# Side-chain changes in a minibinder against a YlxR family protein

Target, a YlxR family protein from Leptolyngbyales: MKPNLRCCVSCRKIADKEDFWRIVRVYSTRTVQLDHGMGRSAYLCPTAACLQAAQKKNRLARALRVTVPETLYQVLWQRLAEDSASPRTPDPDATFPSSQASPPVQGLG

Starting binder, 91 residues: SRLLELLRRLYNLYARGESEEEYERVFSEYSYEELMELYRILILQEFYEDEEFERLFDVFSDDMIDRMEKYIYAYLRRKEEEEERRRRRQQ

The two are predicted to dock like this:
């Protein structure tokens, strides 16, 4: 039996939670961070197609019911680029509390 | 709702560190269909229309959801096997 299943917000694939990136709205701060934390979560396939769809259709913000900072998407795009270029770079624990200002509107909605 | 009460009971079992057997006793009070629905809810984590579900999931850890999911799945598989055996005996 596979340990635990989750569902991608973009393509709706159901798979082992370890196959996805986890994006967390932290309970105490209502800020968004990657991979760890306590709070409402959204799961996303680590692929360009799913990331692009989530960004263009605002799927993370809808699933988490908060604004997702552009810097979070920049980190995820960087992860994809590093995975295809070199596996030697350690994956940083990307924690990006929301900046005090949201980026300009780029697909809310 | 019955599913909200079930989820609260599972949270309490998790908080107390209870064994899988205690979860199974709780599951036996619910229909197969109710347990399947909660299992699906844990995987999808979509409760937009029920504020109490949303608030509970705001405080759940990933480990908590993992455990509930595993125990529900194991129970449902066992019940399917038992039902199939009973059906064969009644032939």
């Amino acid at each position: 039996m596979k340990p635990n299943l989750r569902c991608c917000v973009s393509c709706r694939k159901i798979a082992d939670k370890e196959d996805f990136w986890r994006i967390v709205r932290v309970y105490s701060t209502r800020t968004v961070q990657l991979d760890h934390g306590m709070g409402r979560s959204a799961y996303l396939c680590p692929t360009a197609a799913c990331l692009q769809a989530a960004q263009k259709k605002n799927r993370l913000a809808r699933a988490l019911r908060v604004t997702v900072p552009e810097t979070l998407y920049q980190v995820l795009w960087q992860r994809l680029a590093e995975d295809s270029a070199s596996p030697r770079t350690p994956d940083p624990d990307a924690t990006f509390p929301s900046s005090q200002a949201s980026p300009p509107v780029q697909g809310l909605g | 709702s019955r599913l909200l009460e079930l989820l609260r009971r599972l949270y309490n079992l998790y908080a107390r560190g209870e064994s899988e057997e205690e979860y199974e006793r709780v599951f036996s009070e619910y229909s197969y269909e109710e347990l399947m629905e909660l299992y699906r809810i844990l995987i999808l984590q979509e409760f937009y229309e029920d504020e109490e579900f949303e608030r509970l999931f705001d405080v759940f850890s990933d480990d908590m959801i993992d455990r509930m999911e595993k125990y529900i799945y194991a129970y449902l598989r066992r019940k399917e096997e038992e039902e199939e055996r009973r059906r064969r005996r009644q032939q």

The site was rich in basic side chains, including target R6, R12, K17, R22, R25 and R40, with nonpolar surface at L5, C7 and Y27. The binder met it mainly through helices 3, 4 and 5. Every structure and every effect on binding described here came from computation, not experiment.

## Helices 4 and 5 at the basic surface

Trial 1 introduced D62Y, and the binder was predicted to bind far less readily. On helix 5, the aspartate had formed salt bridges with target R6 and K17 and a hydrogen bond with Y43. The variant could not be placed reliably, perhaps because a bulky, neutral ring suited that charged cluster poorly. The starting design remained the incumbent.

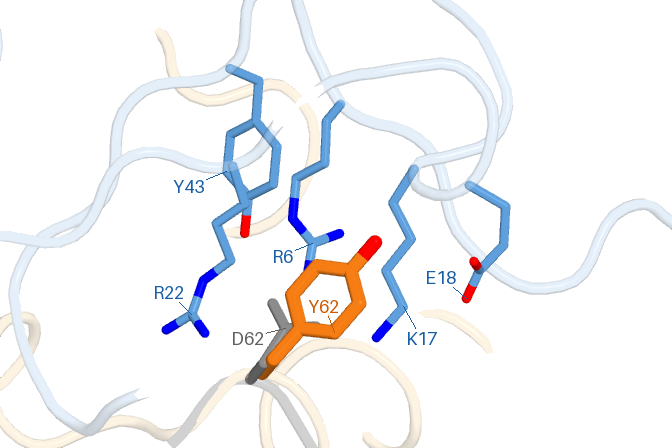
D62Y overlaid on the earlier pose near target R6, K17, R22 and Y43, with the old side chain gray, the new one orange and target residues blue. These views use one predicted model apiece and draw its polar contacts as dashes; the text follows the consensus of the predictions, so the two can differ.

In trial 2, E54D+E69Q raised predicted affinity greatly, giving a new incumbent. On helix 4, D54 kept the salt bridge to target R40 and added R65. On helix 5, Q69 gave up the bridge to target R6 but hydrogen-bonded to the backbone of N4 and L5. Neither substitution was tested alone, so the credit could not be divided.

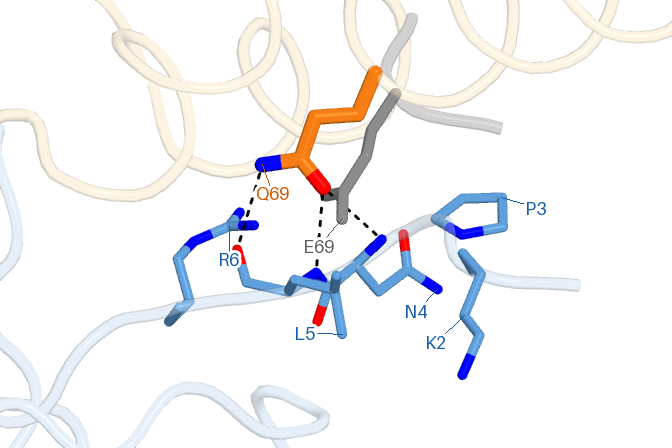
E69Q beside target N4, L5 and R6.

D62E, in trial 3, favored modelled complex formation and was carried forward. Glutamate kept the salt bridges to target R6 and K17 and the hydrogen bond to Y43, while also bridging to R22. Its extra methylene probably brought the charge within reach of that arginine.

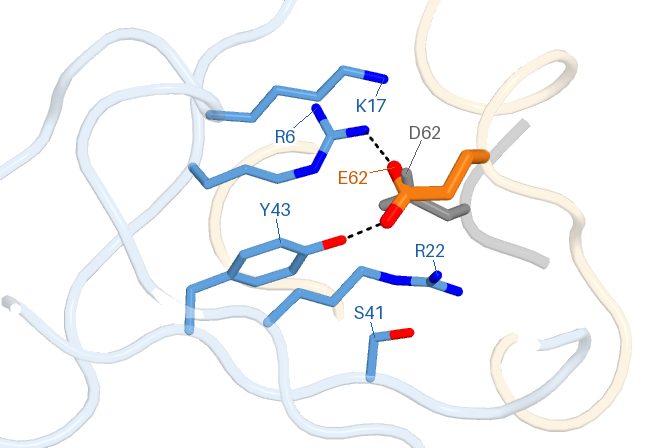
D62E among target R6, K17, R22 and Y43.

With R40W+V59M in trial 4, predicted binding became far weaker. Binder R40, on helix 3, had lacked a steady partner, whereas tryptophan lay against target I14. On helix 4, methionine only grazed target Y27, where valine had rested. The binder also shifted on the target.

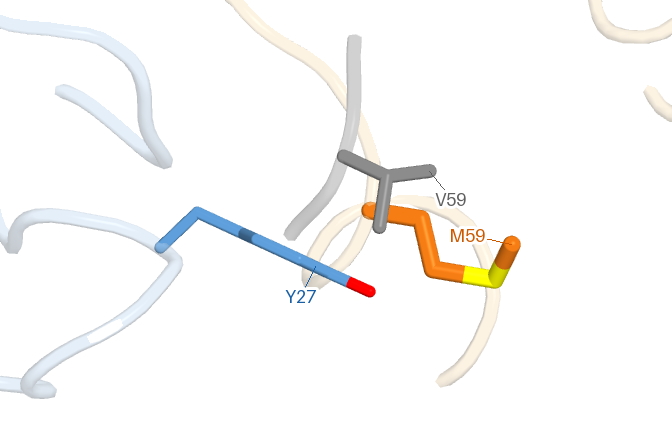
V59M beside target Y27.

Trial 5 tested D54Q+Q69Y, which lowered computed affinity sharply. Neutral Q54 still touched target R40 and R65 but formed no salt bridges. Y69 lay along target P3, N4 and L5, keeping the backbone hydrogen bond only to L5, and the pose moved. Lost charge, added bulk or both could have been responsible.

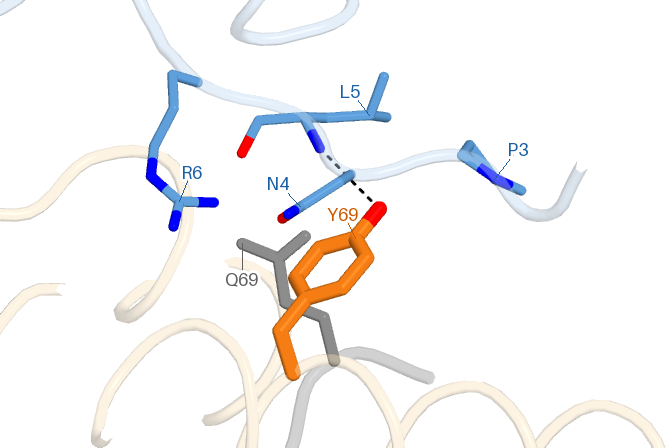
Q69Y near target P3, N4 and L5.

Q69M+R77H, in trial 6, was predicted to disfavor complex formation strongly. Methionine touched target L5 but had no amide to hydrogen-bond with the backbone. Binder position 77 had no steady contact either way, making Q69M the likelier, though unproven, cause.

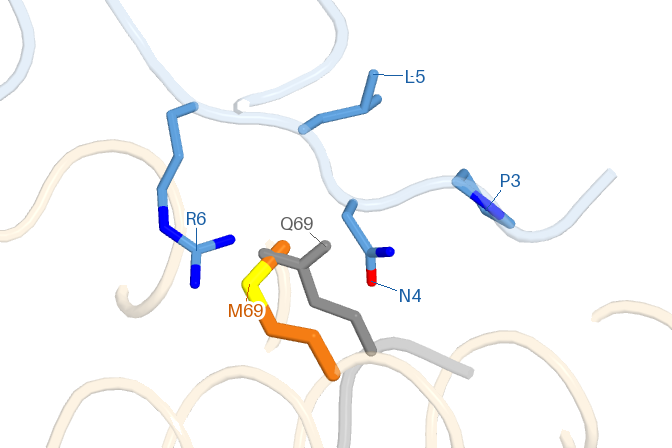
Q69M alongside target N4 and L5.

Trial 7 brought A15E+F57M, and the binder was expected to bind less readily. Position 15, on helix 1, made no lasting target contact. On helix 4, M57 settled against target R40, which phenylalanine had only brushed, while binder D54 lost its backbone hydrogen bond with that arginine.

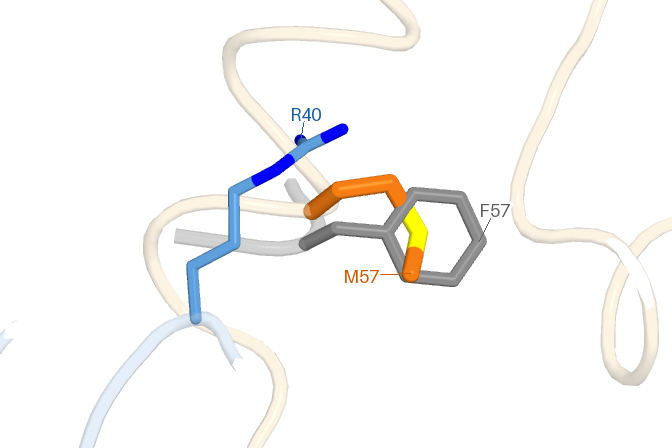
F57M next to target R40.

The effect of F57D+F60S+E62L in trial 8 was a steep fall in predicted affinity. No dependable pose emerged. Both phenylalanines had only skimmed the target around G39, whereas E62 had paired with target R6, K17 and R22. Losing that acid was a plausible cause, though removing the aromatics might also have disturbed the binder's fold.

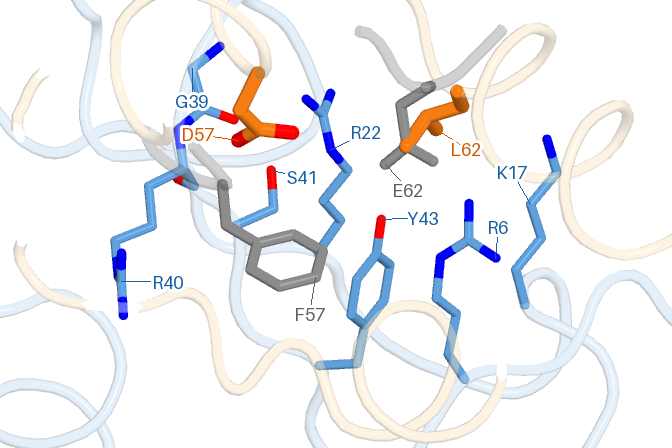
E62L and F57D with target R6, K17, R22, G39 and R40.

In trial 9, D66T+Q69R heavily disfavored the modelled complex, leaving its arrangement uncertain. D66, on helix 5, had formed salt bridges with target R6 and K17. Removing that acid while placing a positive charge at binder position 69 probably spoiled the match to the basic surface.

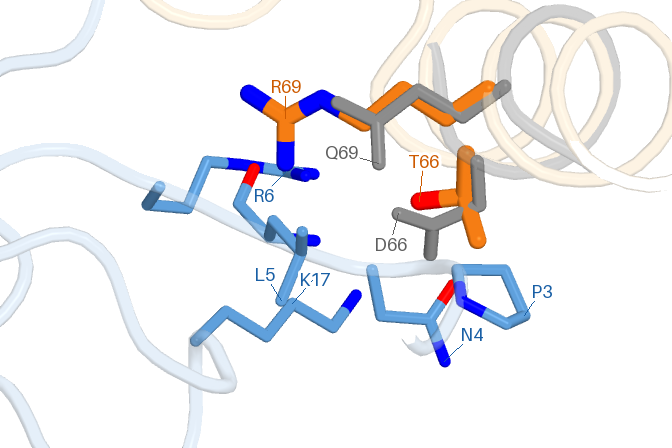
D66T and Q69R overlaid on the earlier pose, near target N4, L5, R6 and K17.

## Nonpolar contacts on helices 3 and 4

Trial 10 made V59M alone, and the binder bound less readily in the prediction. Contact with target Y27 again became marginal, suggesting that compact valine fitted better in this background. The loss was smaller than in trial 4, so R40W apparently had added to the damage there.

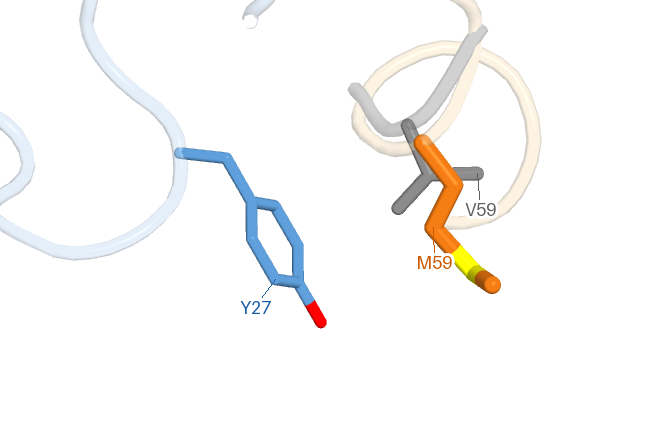
V59M and target Y27.

I43V, in trial 11, lowered predicted affinity. This helix 3 position contacted target L5, R6 and I14 before and after. The unchanged partners did not explain the loss, although valine, one carbon smaller, may have filled the space less well.

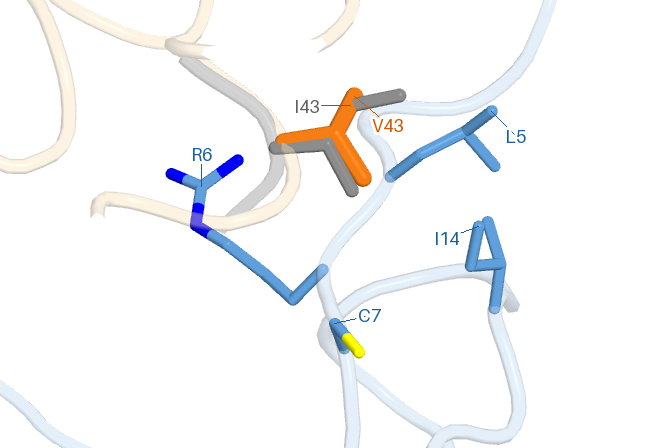
I43V among target L5, R6, C7 and I14.

F57M by itself, in trial 12, was computed to disfavor complex formation. Methionine made only glancing contact with target R40, and binder V59 came away from target Y27. A15E was therefore not needed for a loss like that of trial 7. The ring may have helped position helix 4.

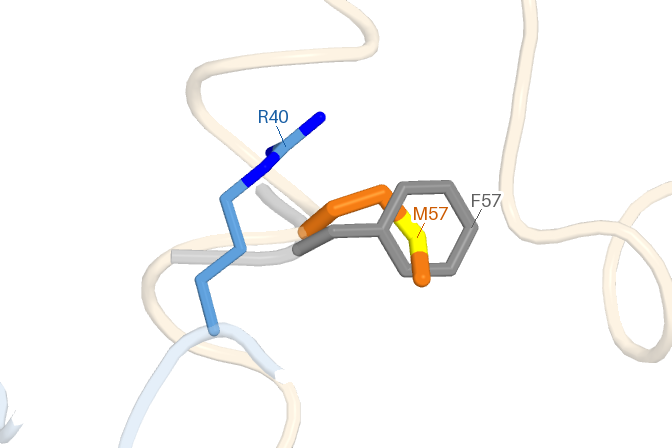
F57M near target R40.

## Helix 5's acidic face and the contact with target C7

After L44N+E62A in trial 13, the binder was predicted to bind much less readily. N44, on helix 3, still touched target C7, but with a polar group. A62 made just a backbone hydrogen bond with target R6, without the glutamate's salt bridges or its bond to Y43. The pose shifted, and either substitution could have contributed.

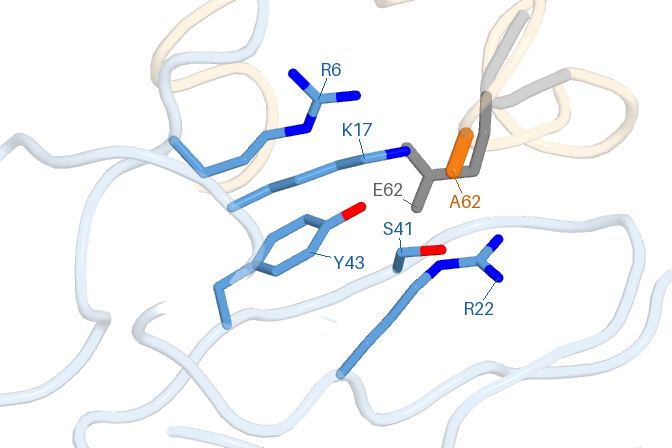
E62A facing target R6, K17, R22 and Y43.

Trial 14, E62P, reduced computed affinity. Proline touched target R22 and made a backbone hydrogen bond with R6, but the salt bridges disappeared. Binder D54 and D58 also lost interactions with target R40. The penalty was milder than tyrosine's in trial 1, hinting that shape mattered alongside charge, though the backgrounds differed.

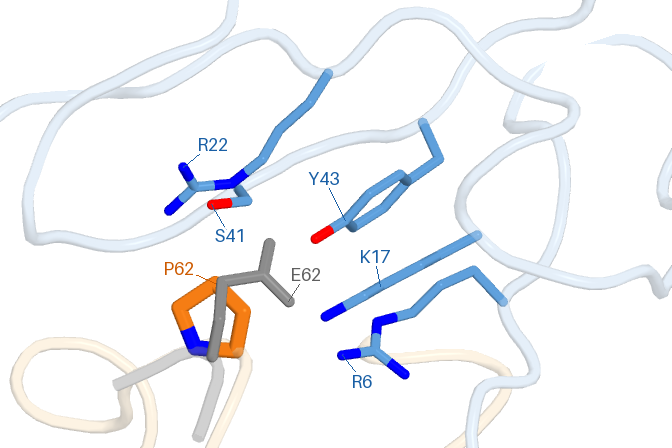
E62P near target R6, K17 and R22.

L44M+R77H, in trial 15, made the predicted complex less favorable. Methionine sat against target C7 as leucine had, and binder H77 again found no steady partner. The contacts offered no clear explanation.

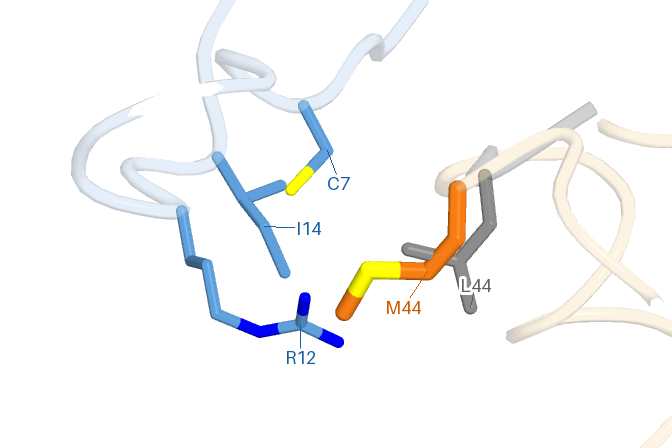
L44M beside target C7, R12 and I14.

## Helix 3 and the following loop

Trial 16 combined R40W+F47P+V59M, and the binder was predicted to bind more readily. All three substitutions entered the incumbent. Loop residue F47 had made no steady contact, whereas proline nestled against target A63 and R65. W40 met target I14, M59 rested on target Y27, and binder Q45 gained a backbone hydrogen bond with target R40.

Only F47P separated this variant from that of trial 4, so proline accounted for the reversal in this background. Its restricted backbone may have held the loop in a shape that accommodated the other substitutions.

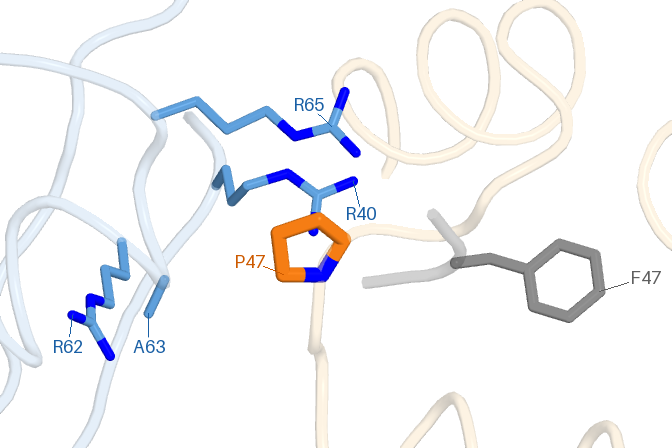
F47P near target R40, A63 and R65, with the old binder overlaid on the new pose.

In trial 17, I43F+Q45M cut predicted affinity severely. F43 kept contact with target L5 but lost R6 and I14. M45 retained the backbone bond with target R40 and additionally touched target S41 and Y43. Together with I43V, this suggested a space sized for isoleucine, although Q45M could not be cleared of blame.

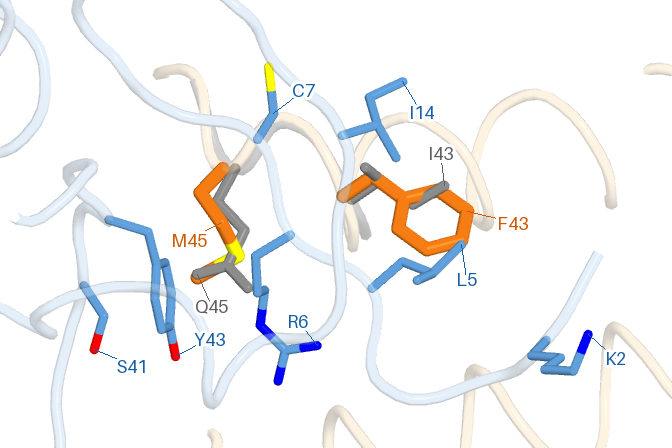
I43F and Q45M with target L5, R6, I14, S41 and Y43.

## Helix 5 and the target's N-terminal segment

E62K+Q69L, in trial 18, strongly disfavored computed complex formation, and no trustworthy placement was found. Lysine put a positive charge where glutamate had paired with target K17 and R22, probably causing repulsion. Leucine could not supply glutamine's hydrogen bond to the target L5 backbone.

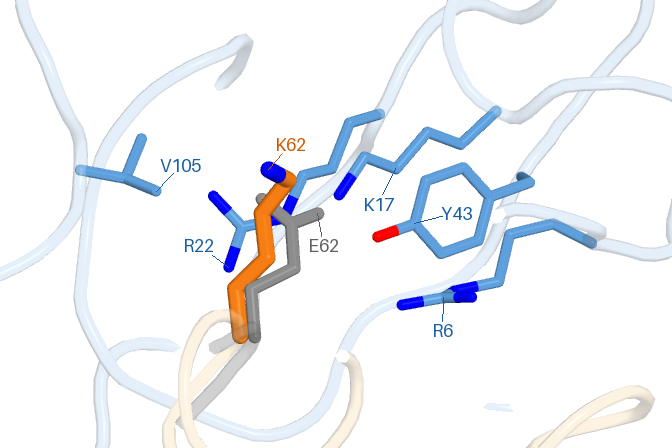
E62K with target R6, K17, R22 and Y43.

With L3M+F60M+K70L in trial 19, the binder was predicted to bind about as before, and the incumbent stayed. Binder position 3 had no steady target contact, and loop position 60 traded a faint touch on target M38 for one on G39. L70 leaned on target P3 as lysine had, suggesting that this contact needed no charge.

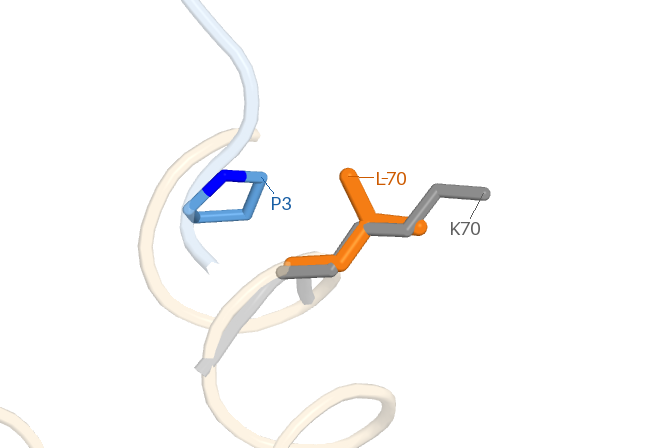
K70L beside target P3.

## The whole interface

The best design was that of trial 16, carrying R40W+F47P+E54D+V59M+D62E+E69Q. It had a confidently modelled interface and was predicted to bind far better than the start.

Final sequence: SRLLELLRRLYNLYARGESEEEYERVFSEYSYEELMELYWILILQEPYEDEEFDRLFDMFSEDMIDRMQKYIYAYLRRKEEEEERRRRRQQ

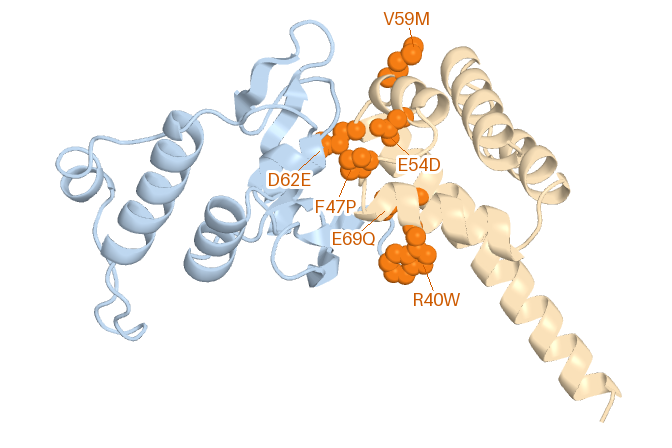
The final complex, with the target pale blue, the binder pale orange and side chains that differ from the start as orange spheres.

The predictions favored acids facing the target's basic residues. The clearest case was glutamate at binder position 62, against target K17, R22 and Y43. Binder D54, facing target R40 and R65, and D66, facing target R6 and K17, drew support only from combined substitutions, as did Q69 with its amide on the target backbone. Binder E46 and D58 also formed salt bridges but were never varied.

Among the binder's nonpolar positions, the predictions favored isoleucine at 43, phenylalanine at 57 and, less certainly, leucine at 44. W40 and M59 were part of an improvement only alongside proline at 47. Designs were predicted to fare worse with a neutral or positive residue at 62, a smaller or bulkier one at 43, or combinations that removed the acids at 54 or 66 or the glutamine at 69.